The target was a muconolactone isomerase domain-containing protein from Anaerolineae.

Target sequence: MKFLASNQMKQAPTAEVMALFPAEQARVAELMAQGVLEKLYVAADYSKAWLVFQAESEEIARQAVESLPLHKFLQVELTPLAEMN

Starting minibinder sequence: SREPIPLSEEVVEAVEDALGIDELRVFEVRGYRYQHSGVTVLEFYLRAKLGDEPEPKDVVVQLVGNVLFVFEKLDDEDLYKIIAMKVLPKPIQ

Backbone model:
């Protein structure tokens, strides 16, 4: 099953948040290598991001989302995706 | 721990391209290289003029593998704004 995570910063990045971007990208790369994170989309103004996860359940998708270092600084909405093709 | 490194011409050109500016004029630089989960990270703290902008700004550049981030420091609040994000063809060393 596929799940869409819609991500938006709760506020402007602090120094703490900026310092986590390398760890975030490293974790993104790991999840992509595992086939858990399928695709990442970023708004042209960098205000928002959408991640497509491949998981057997919503709980597994949520665990993957929560494993991202920036998770606690983001407003995240997780949506199951219909299998259209 | 982080290894101090100089700012290379390759990094400057990548930042100029990502920002869509013709010149990044650097007045002060502190650069570092380190590893995070097996990924090479290059991180630069710059005081620089961005193209034709009249005043220098504090800018942070991060290269995480082949992904480039550029942050502009917002004045006195220790807050940042992402001003560029770009996937490069190859990592910069």
């Amino acid at each position: 099953m596929k799940f869409l995570a819609s991500n938006q910063m709760k506020q402007a990045p602090t120094a703490e948040v900026m310092a986590l971007f390398p760890a975030e990208q490293a974790r993104v790369a790991e999840l992509m290598a595992q086939g858990v994170l399928e695709k990442l989309y970023v708004a042209a103004d960098y205000s928002k991001a959408w991640l497509v996860f491949q998981a057997e359940s919503e709980e597994i998708a949520r665990q993957a989302v929560e494993s991202l270092p920036l998770h606690k600084f983001l407003q995240v909405e997780l949506t199951p995706l219909a299998e259209m093709n | 721990s982080r290894e101090p490194i100089p700012l290379s011409e390759e990094v400057v050109e990548a930042v100029e391209d990502a920002l869509g500016i013709d010149e990044l004029r650097v007045f002060e630089v502190r650069g570092y290289r380190y590893q995070h989960s097996g990924v090479t990270v290059l991180e630069f703290y710059l005081r620089a003029k961005l193209g034709d902008e009249p005043e220098p700004k504090d800018v942070v550049v991060q290269l995480v593998g082949n992904v480039l981030f550029v942050f502009e420091k917002l004045d006195d609040e220790d807050l940042y704004k992402i001003i560029a994000m770009k996937v490069l063809p190859k990592p910069i060393q």

Every structure and binding outcome described here came from computation, not from experiment.

## Design 1: M85E

M85E put a glutamate in the binder's fifth strand, where Met85 had rested against target Val42 and Tyr46 and made a backbone hydrogen bond to Tyr46. Predicted affinity fell sharply, and the starting design remained the running best. Glu85 kept the hydrogen bond and packing with Tyr46 but lost Val42. A charged carboxylate was probably a poor match for this largely nonpolar patch.

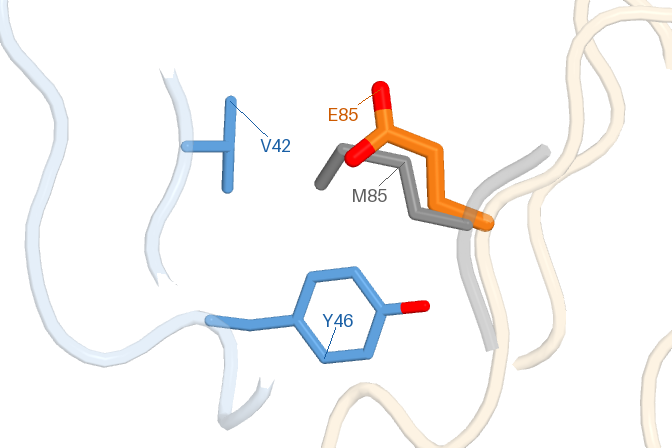
M85E beside target Val42 and Tyr46, with the old side chain in gray, the new one in orange and target residues in blue. Here and below, any dashes link polar atoms that lie close in one sampled model; the text counts only contacts that most of the models share.

## Design 2: S37T

Binder loop residue Ser37 only grazed target Ala26 and Glu30, and S37T added a methyl group to it. The mutation was predicted to boost binding, and this design became the running best. Thr37 made the same faint contacts, so they did not explain the gain. Its branched side chain may have steadied the loop.

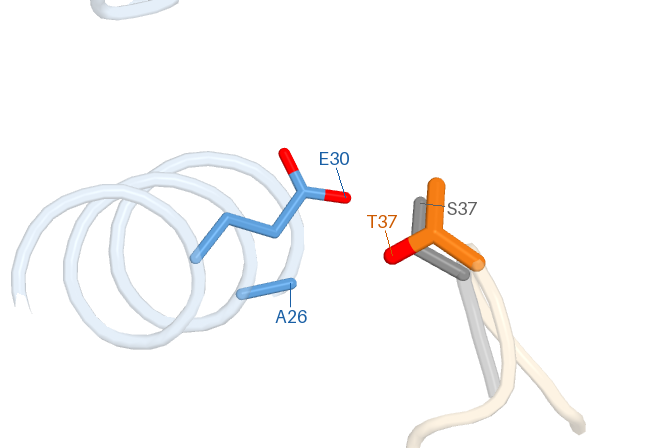
S37T with target Ala26 and Glu30.

## Design 3: Q62F

In the binder's third strand, Gln62 hydrogen-bonded to the backbone of target Met18 and lay against Pro22. With Q62F, the modelled interaction got much weaker, and the mutation was dropped. The binder could not be placed reliably, leaving no new contacts to interpret. Phenylalanine cannot make glutamine's side-chain hydrogen bond, which may have mattered in this particular sequence, but the cause was uncertain.

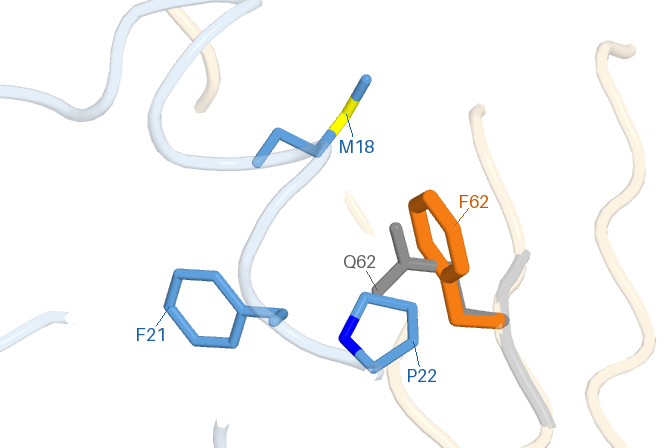
Q62F laid onto the earlier design's pose, with target Met18, Phe21 and Pro22.

## Design 4: A84P

A84P introduced proline into the binder's fifth strand at Ala84, which had only brushed target Tyr46. Predicted affinity fell far below that of the running best, and no dependable binding arrangement emerged. Proline restricts the backbone and lacks an amide hydrogen, so it may have distorted the strand just beside binder Met85 and its hydrogen bond to the target.

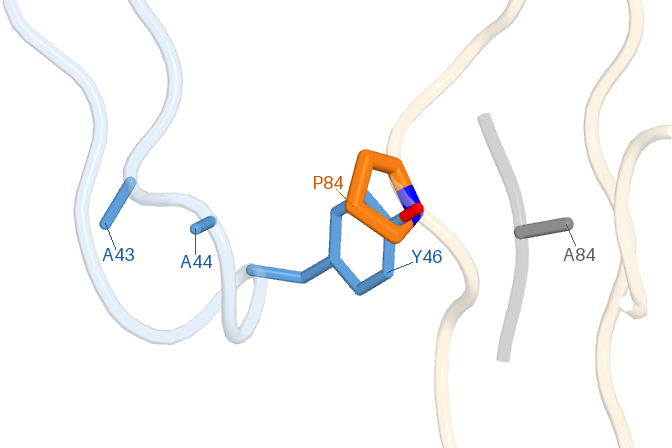
A84P laid onto the earlier design's pose, with target Ala43, Ala44 and Tyr46.

## Design 5: D78Y

Asp78, in a binder loop, made glancing contact with target Pro13, Thr14 and Ala15. D78Y was predicted to diminish binding greatly and was not kept. Tyr78 touched the same residues just as lightly, so the contacts gave no explanation. The loop may have been better suited to an acidic side chain than to a bulky aromatic one.

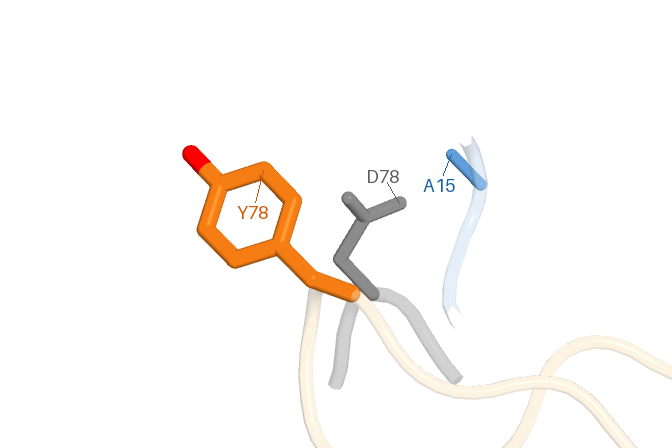
D78Y next to target Ala15.

## Design 6: L79M

L79M changed the next residue in that binder loop, Leu79, which sat against target Ala12 and Thr14. The modelled interaction got weaker, so leucine stayed. Met79 still reached Ala12 but no longer packed with Thr14. Branched leucine probably fitted this stretch of target loop better than the slimmer, more flexible methionine.

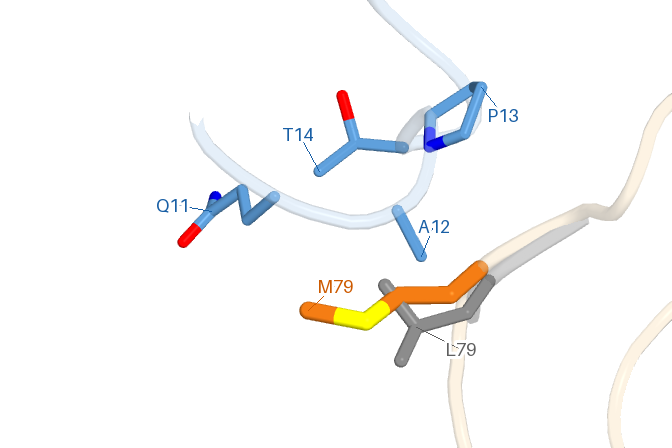
L79M with target Gln11, Ala12, Pro13 and Thr14.

## Design 7: Y80H

Tyr80, in the binder's fifth strand, formed a backbone-to-backbone hydrogen bond with target Pro13 and pressed against Thr14, Ala15 and Met18. After Y80H, predicted affinity fell steeply, leaving the running best unchanged. His80 lost the Thr14 contact while keeping the rest, and binder Asp78 gained a backbone hydrogen bond with target Ala15. That bond apparently could not make up for a smaller, more polar ring covering less of the target.

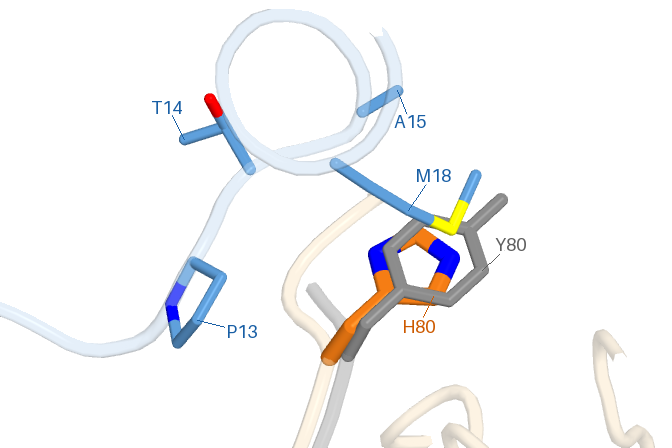
Y80H among target Pro13, Thr14, Ala15 and Met18.

## Design 8: F71M

F71M replaced Phe71 in the binder's fourth strand, whose ring lay against target Met18 and Phe21. The modelled interaction became far weaker, and phenylalanine was retained. Met71 touched the same target residues. Elsewhere, binder Val67 lost its contact with target Gln25, while binder Asp78 gained the backbone bond to Ala15. Hydrophobicity alone seemed insufficient here, and the site probably favored a flat, rigid ring.

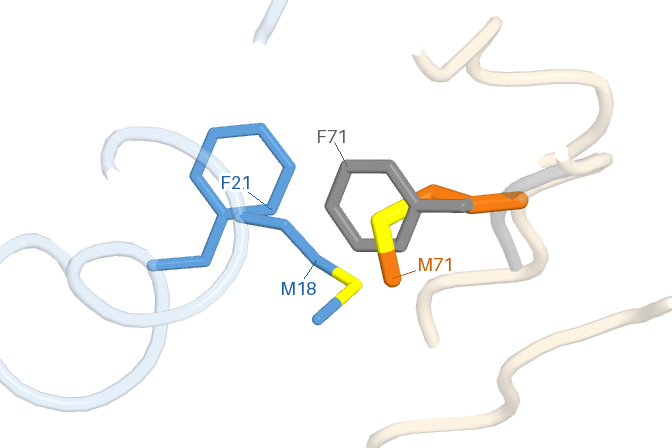
F71M against target Met18 and Phe21.

## Design 9: V67Y

Also in the binder's fourth strand, Val67 leaned on target Gln25. V67Y was predicted to diminish binding severely and was discarded. Tyr67 found no consistent contact with the target, and the binder shifted position. The much larger side chain may not have fitted the arrangement that valine allowed.

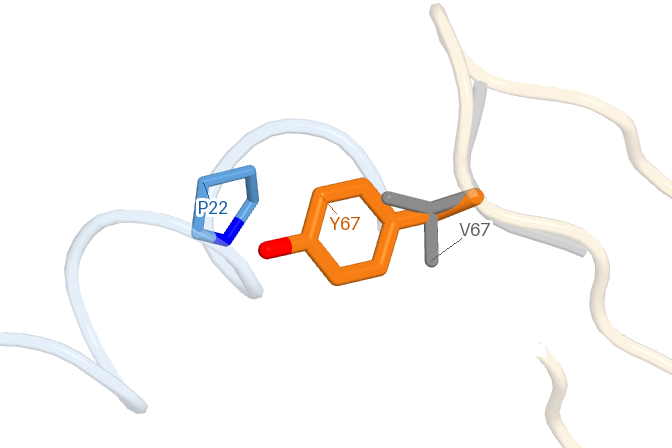
V67Y near target Pro22, with the old binder laid onto the new pose.

## Design 10: M85I

M85I placed isoleucine at binder Met85, which contacted target Val42 and Tyr46 and hydrogen-bonded to the latter through its backbone. Predicted affinity rose, and the running best now carried S37T and M85I.

Ile85 kept the bond and packing with Tyr46 but lost Val42, just as glutamate had. The Val42 contact was therefore dispensable, and the opposite outcomes probably reflected the side chains themselves. Isoleucine is nonpolar, and its beta-branched shape suits a strand.

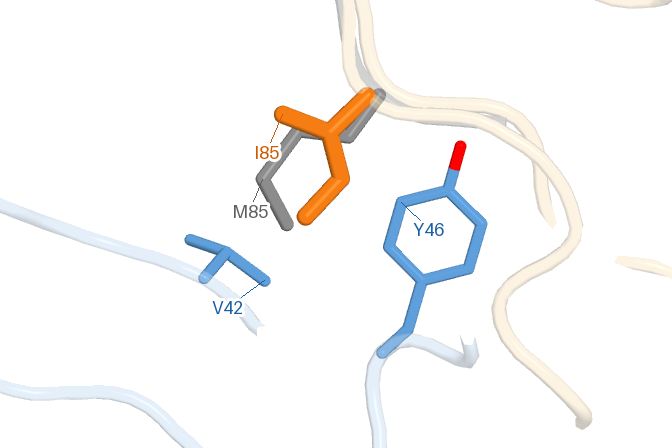
M85I beside target Val42 and Tyr46.

## Design 11: D78E

In the new running best, binder Asp78 made a backbone-to-backbone hydrogen bond with target Ala15. D78E lengthened the side chain while preserving its charge. Predicted affinity was essentially unchanged, and aspartate stayed. Glu78 made the same bond, which involved only main-chain atoms and so probably depended little on which acid was present.

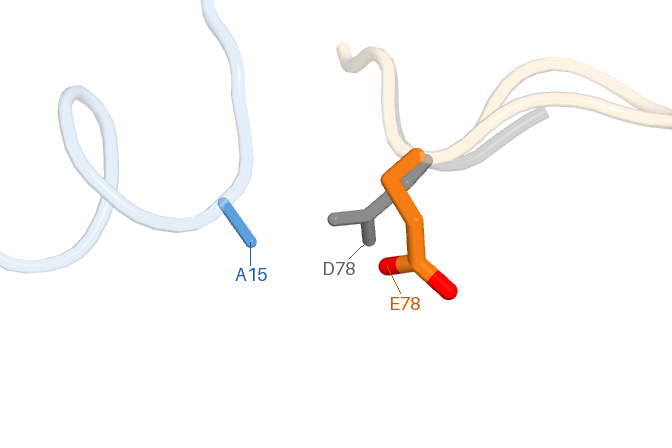
D78E next to target Ala15.

## Design 12: H36Y

H36Y enlarged the ring of His36, a residue in the binder's first strand that rested on target Ala23. The modelled interaction held about level, and the mutation was not carried forward. Tyr36 reached Ala26 as well as Ala23. The added contact with a small alanine may have buried too little surface to matter.

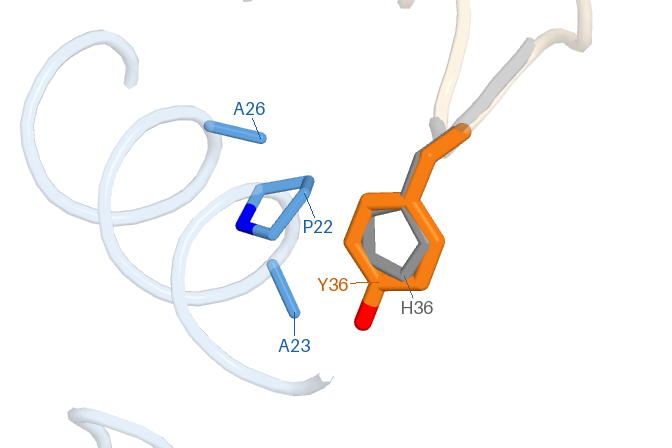
H36Y with target Pro22, Ala23 and Ala26.

## Design 13: F71E

F71E put an acid in place of binder Phe71, the ring adjoining target Met18 and Phe21. Predicted affinity fell heavily relative to the running best, and the binder's placement became unreliable. The mutation probably removed important packing while bringing a charge up to a hydrophobic surface. Together with F71M, it suggested a preference for an aromatic side chain here.

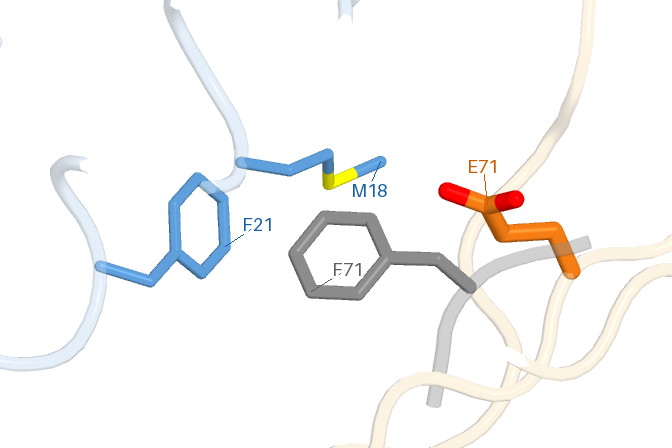
F71E with target Met18 and Phe21.

## Design 14: I82V

Ile82, in the binder's fifth strand, nestled against target Phe21 and Tyr46. I82V, which shortened it by one carbon, was predicted to diminish binding and was set aside. Val82 kept the same partners but probably filled the space beside their rings less snugly.

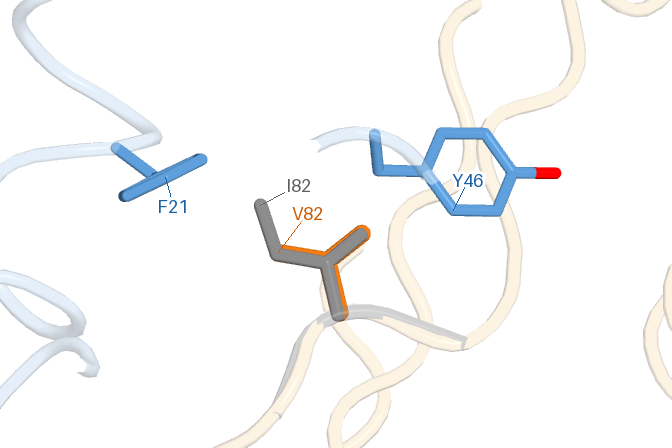
I82V beside target Phe21 and Tyr46.

## Design 15: T37S

T37S restored the original serine at binder Thr37, which lightly touched target Ala26 and Glu30. The modelled interaction got weaker, so threonine remained. Ser37 grazed only Ala26. Such marginal contacts explained little, but the result agreed with design 2 and with the idea that threonine helped shape the loop.

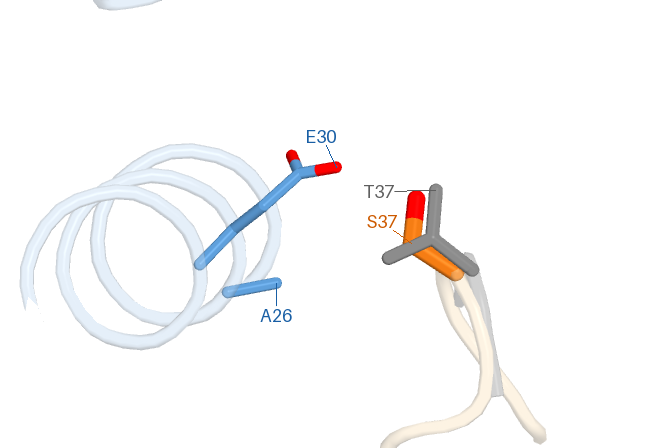
T37S with target Ala26 and Glu30.

## Design 16: Q62F

Q62F was applied to the running best carrying S37T and M85I, in which binder Gln62 still hydrogen-bonded to the backbone of target Met18 and touched Pro22. Predicted affinity rose, and this design became the running best. Phe62 lay against Met18, Phe21 and Pro22, and binder His36 gained contact with target Ala26. Covering this hydrophobic helix face probably outweighed the lost hydrogen bond.

This sequence differed from design 3 only by M85I. Ile85 may have steadied the binding arrangement enough to accommodate the ring, although the contacts did not show how, and variability in the predictions could also have contributed.

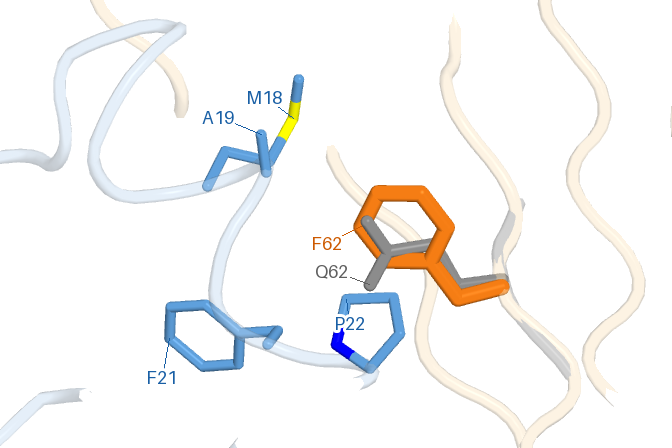
Q62F among target Met18, Ala19, Phe21 and Pro22.

## Design 17: A84E

A84E placed a glutamate at binder Ala84, which skimmed target Tyr46. The mutation was predicted to diminish binding and was not adopted. Glu84 touched Tyr46 just as faintly, but contacts changed elsewhere. Binder His36 lost target Ala23 and Ala26, while binder Tyr34 settled against Pro22 and Ala23 and hydrogen-bonded to the Ala23 backbone. The larger, charged side chain may have altered how the binder sat, though its own contacts did not reveal why.

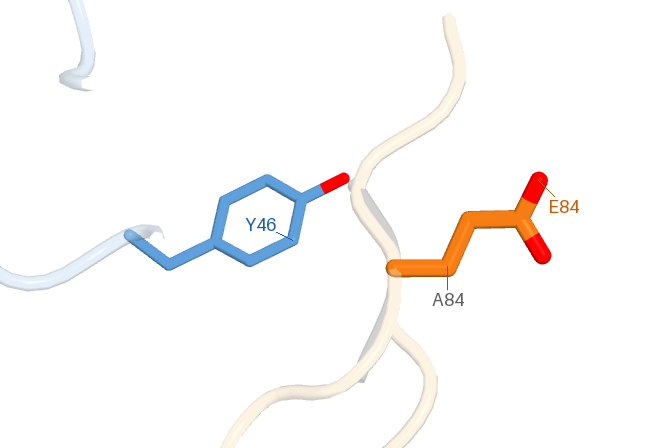
A84E next to target Tyr46.

## The overall best design

Design 16, carrying S37T, Q62F and M85I, was the best overall. Its modelled interaction was far stronger than that of the starting design, and its interface was predicted with confidence.

Final sequence: SREPIPLSEEVVEAVEDALGIDELRVFEVRGYRYQHTGVTVLEFYLRAKLGDEPEPKDVVVFLVGNVLFVFEKLDDEDLYKIIAIKVLPKPIQ

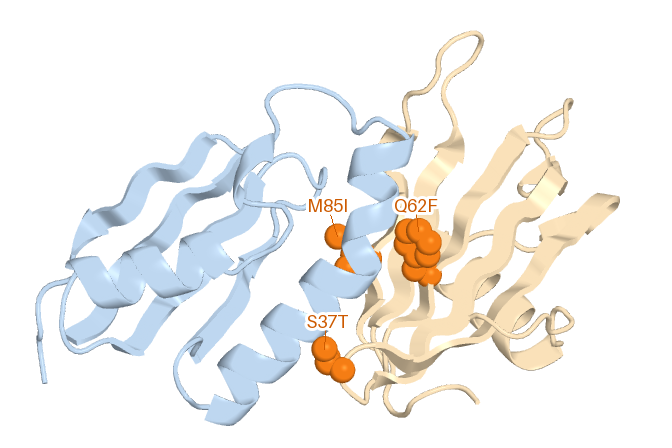
The whole final complex, with the target in pale blue, the binder in pale orange and the side chains changed by S37T, Q62F and M85I as orange spheres.

## What the target wanted from a binder

The predictions favored aromatic side chains over the target's hydrophobic patch at Met18, Phe21 and Pro22. Binder Phe71 and Tyr80 were central, and Phe62 helped once Ile85 was present. Binder Val41, Val60, Val64 and Phe69 also lined this surface but were never varied. Beside target Tyr46, isoleucine was preferred at binder positions 82 and 85, while leucine at 79 suited the target loop at Ala12 and Thr14. Backbone hydrogen bonds from binder positions 80 and 85 tied the fifth strand to target Pro13 and Tyr46.

At the binder's periphery, the predictions favored threonine at 37, a compact valine at 67 and alanine at 84. They tolerated histidine or tyrosine at 36 and either acid at 78. They disfavored glutamate at 71, 84 or 85, proline at 84, tyrosine at 67 or 78, and smaller or more flexible replacements for the packing residues at 71, 79, 80 and 82.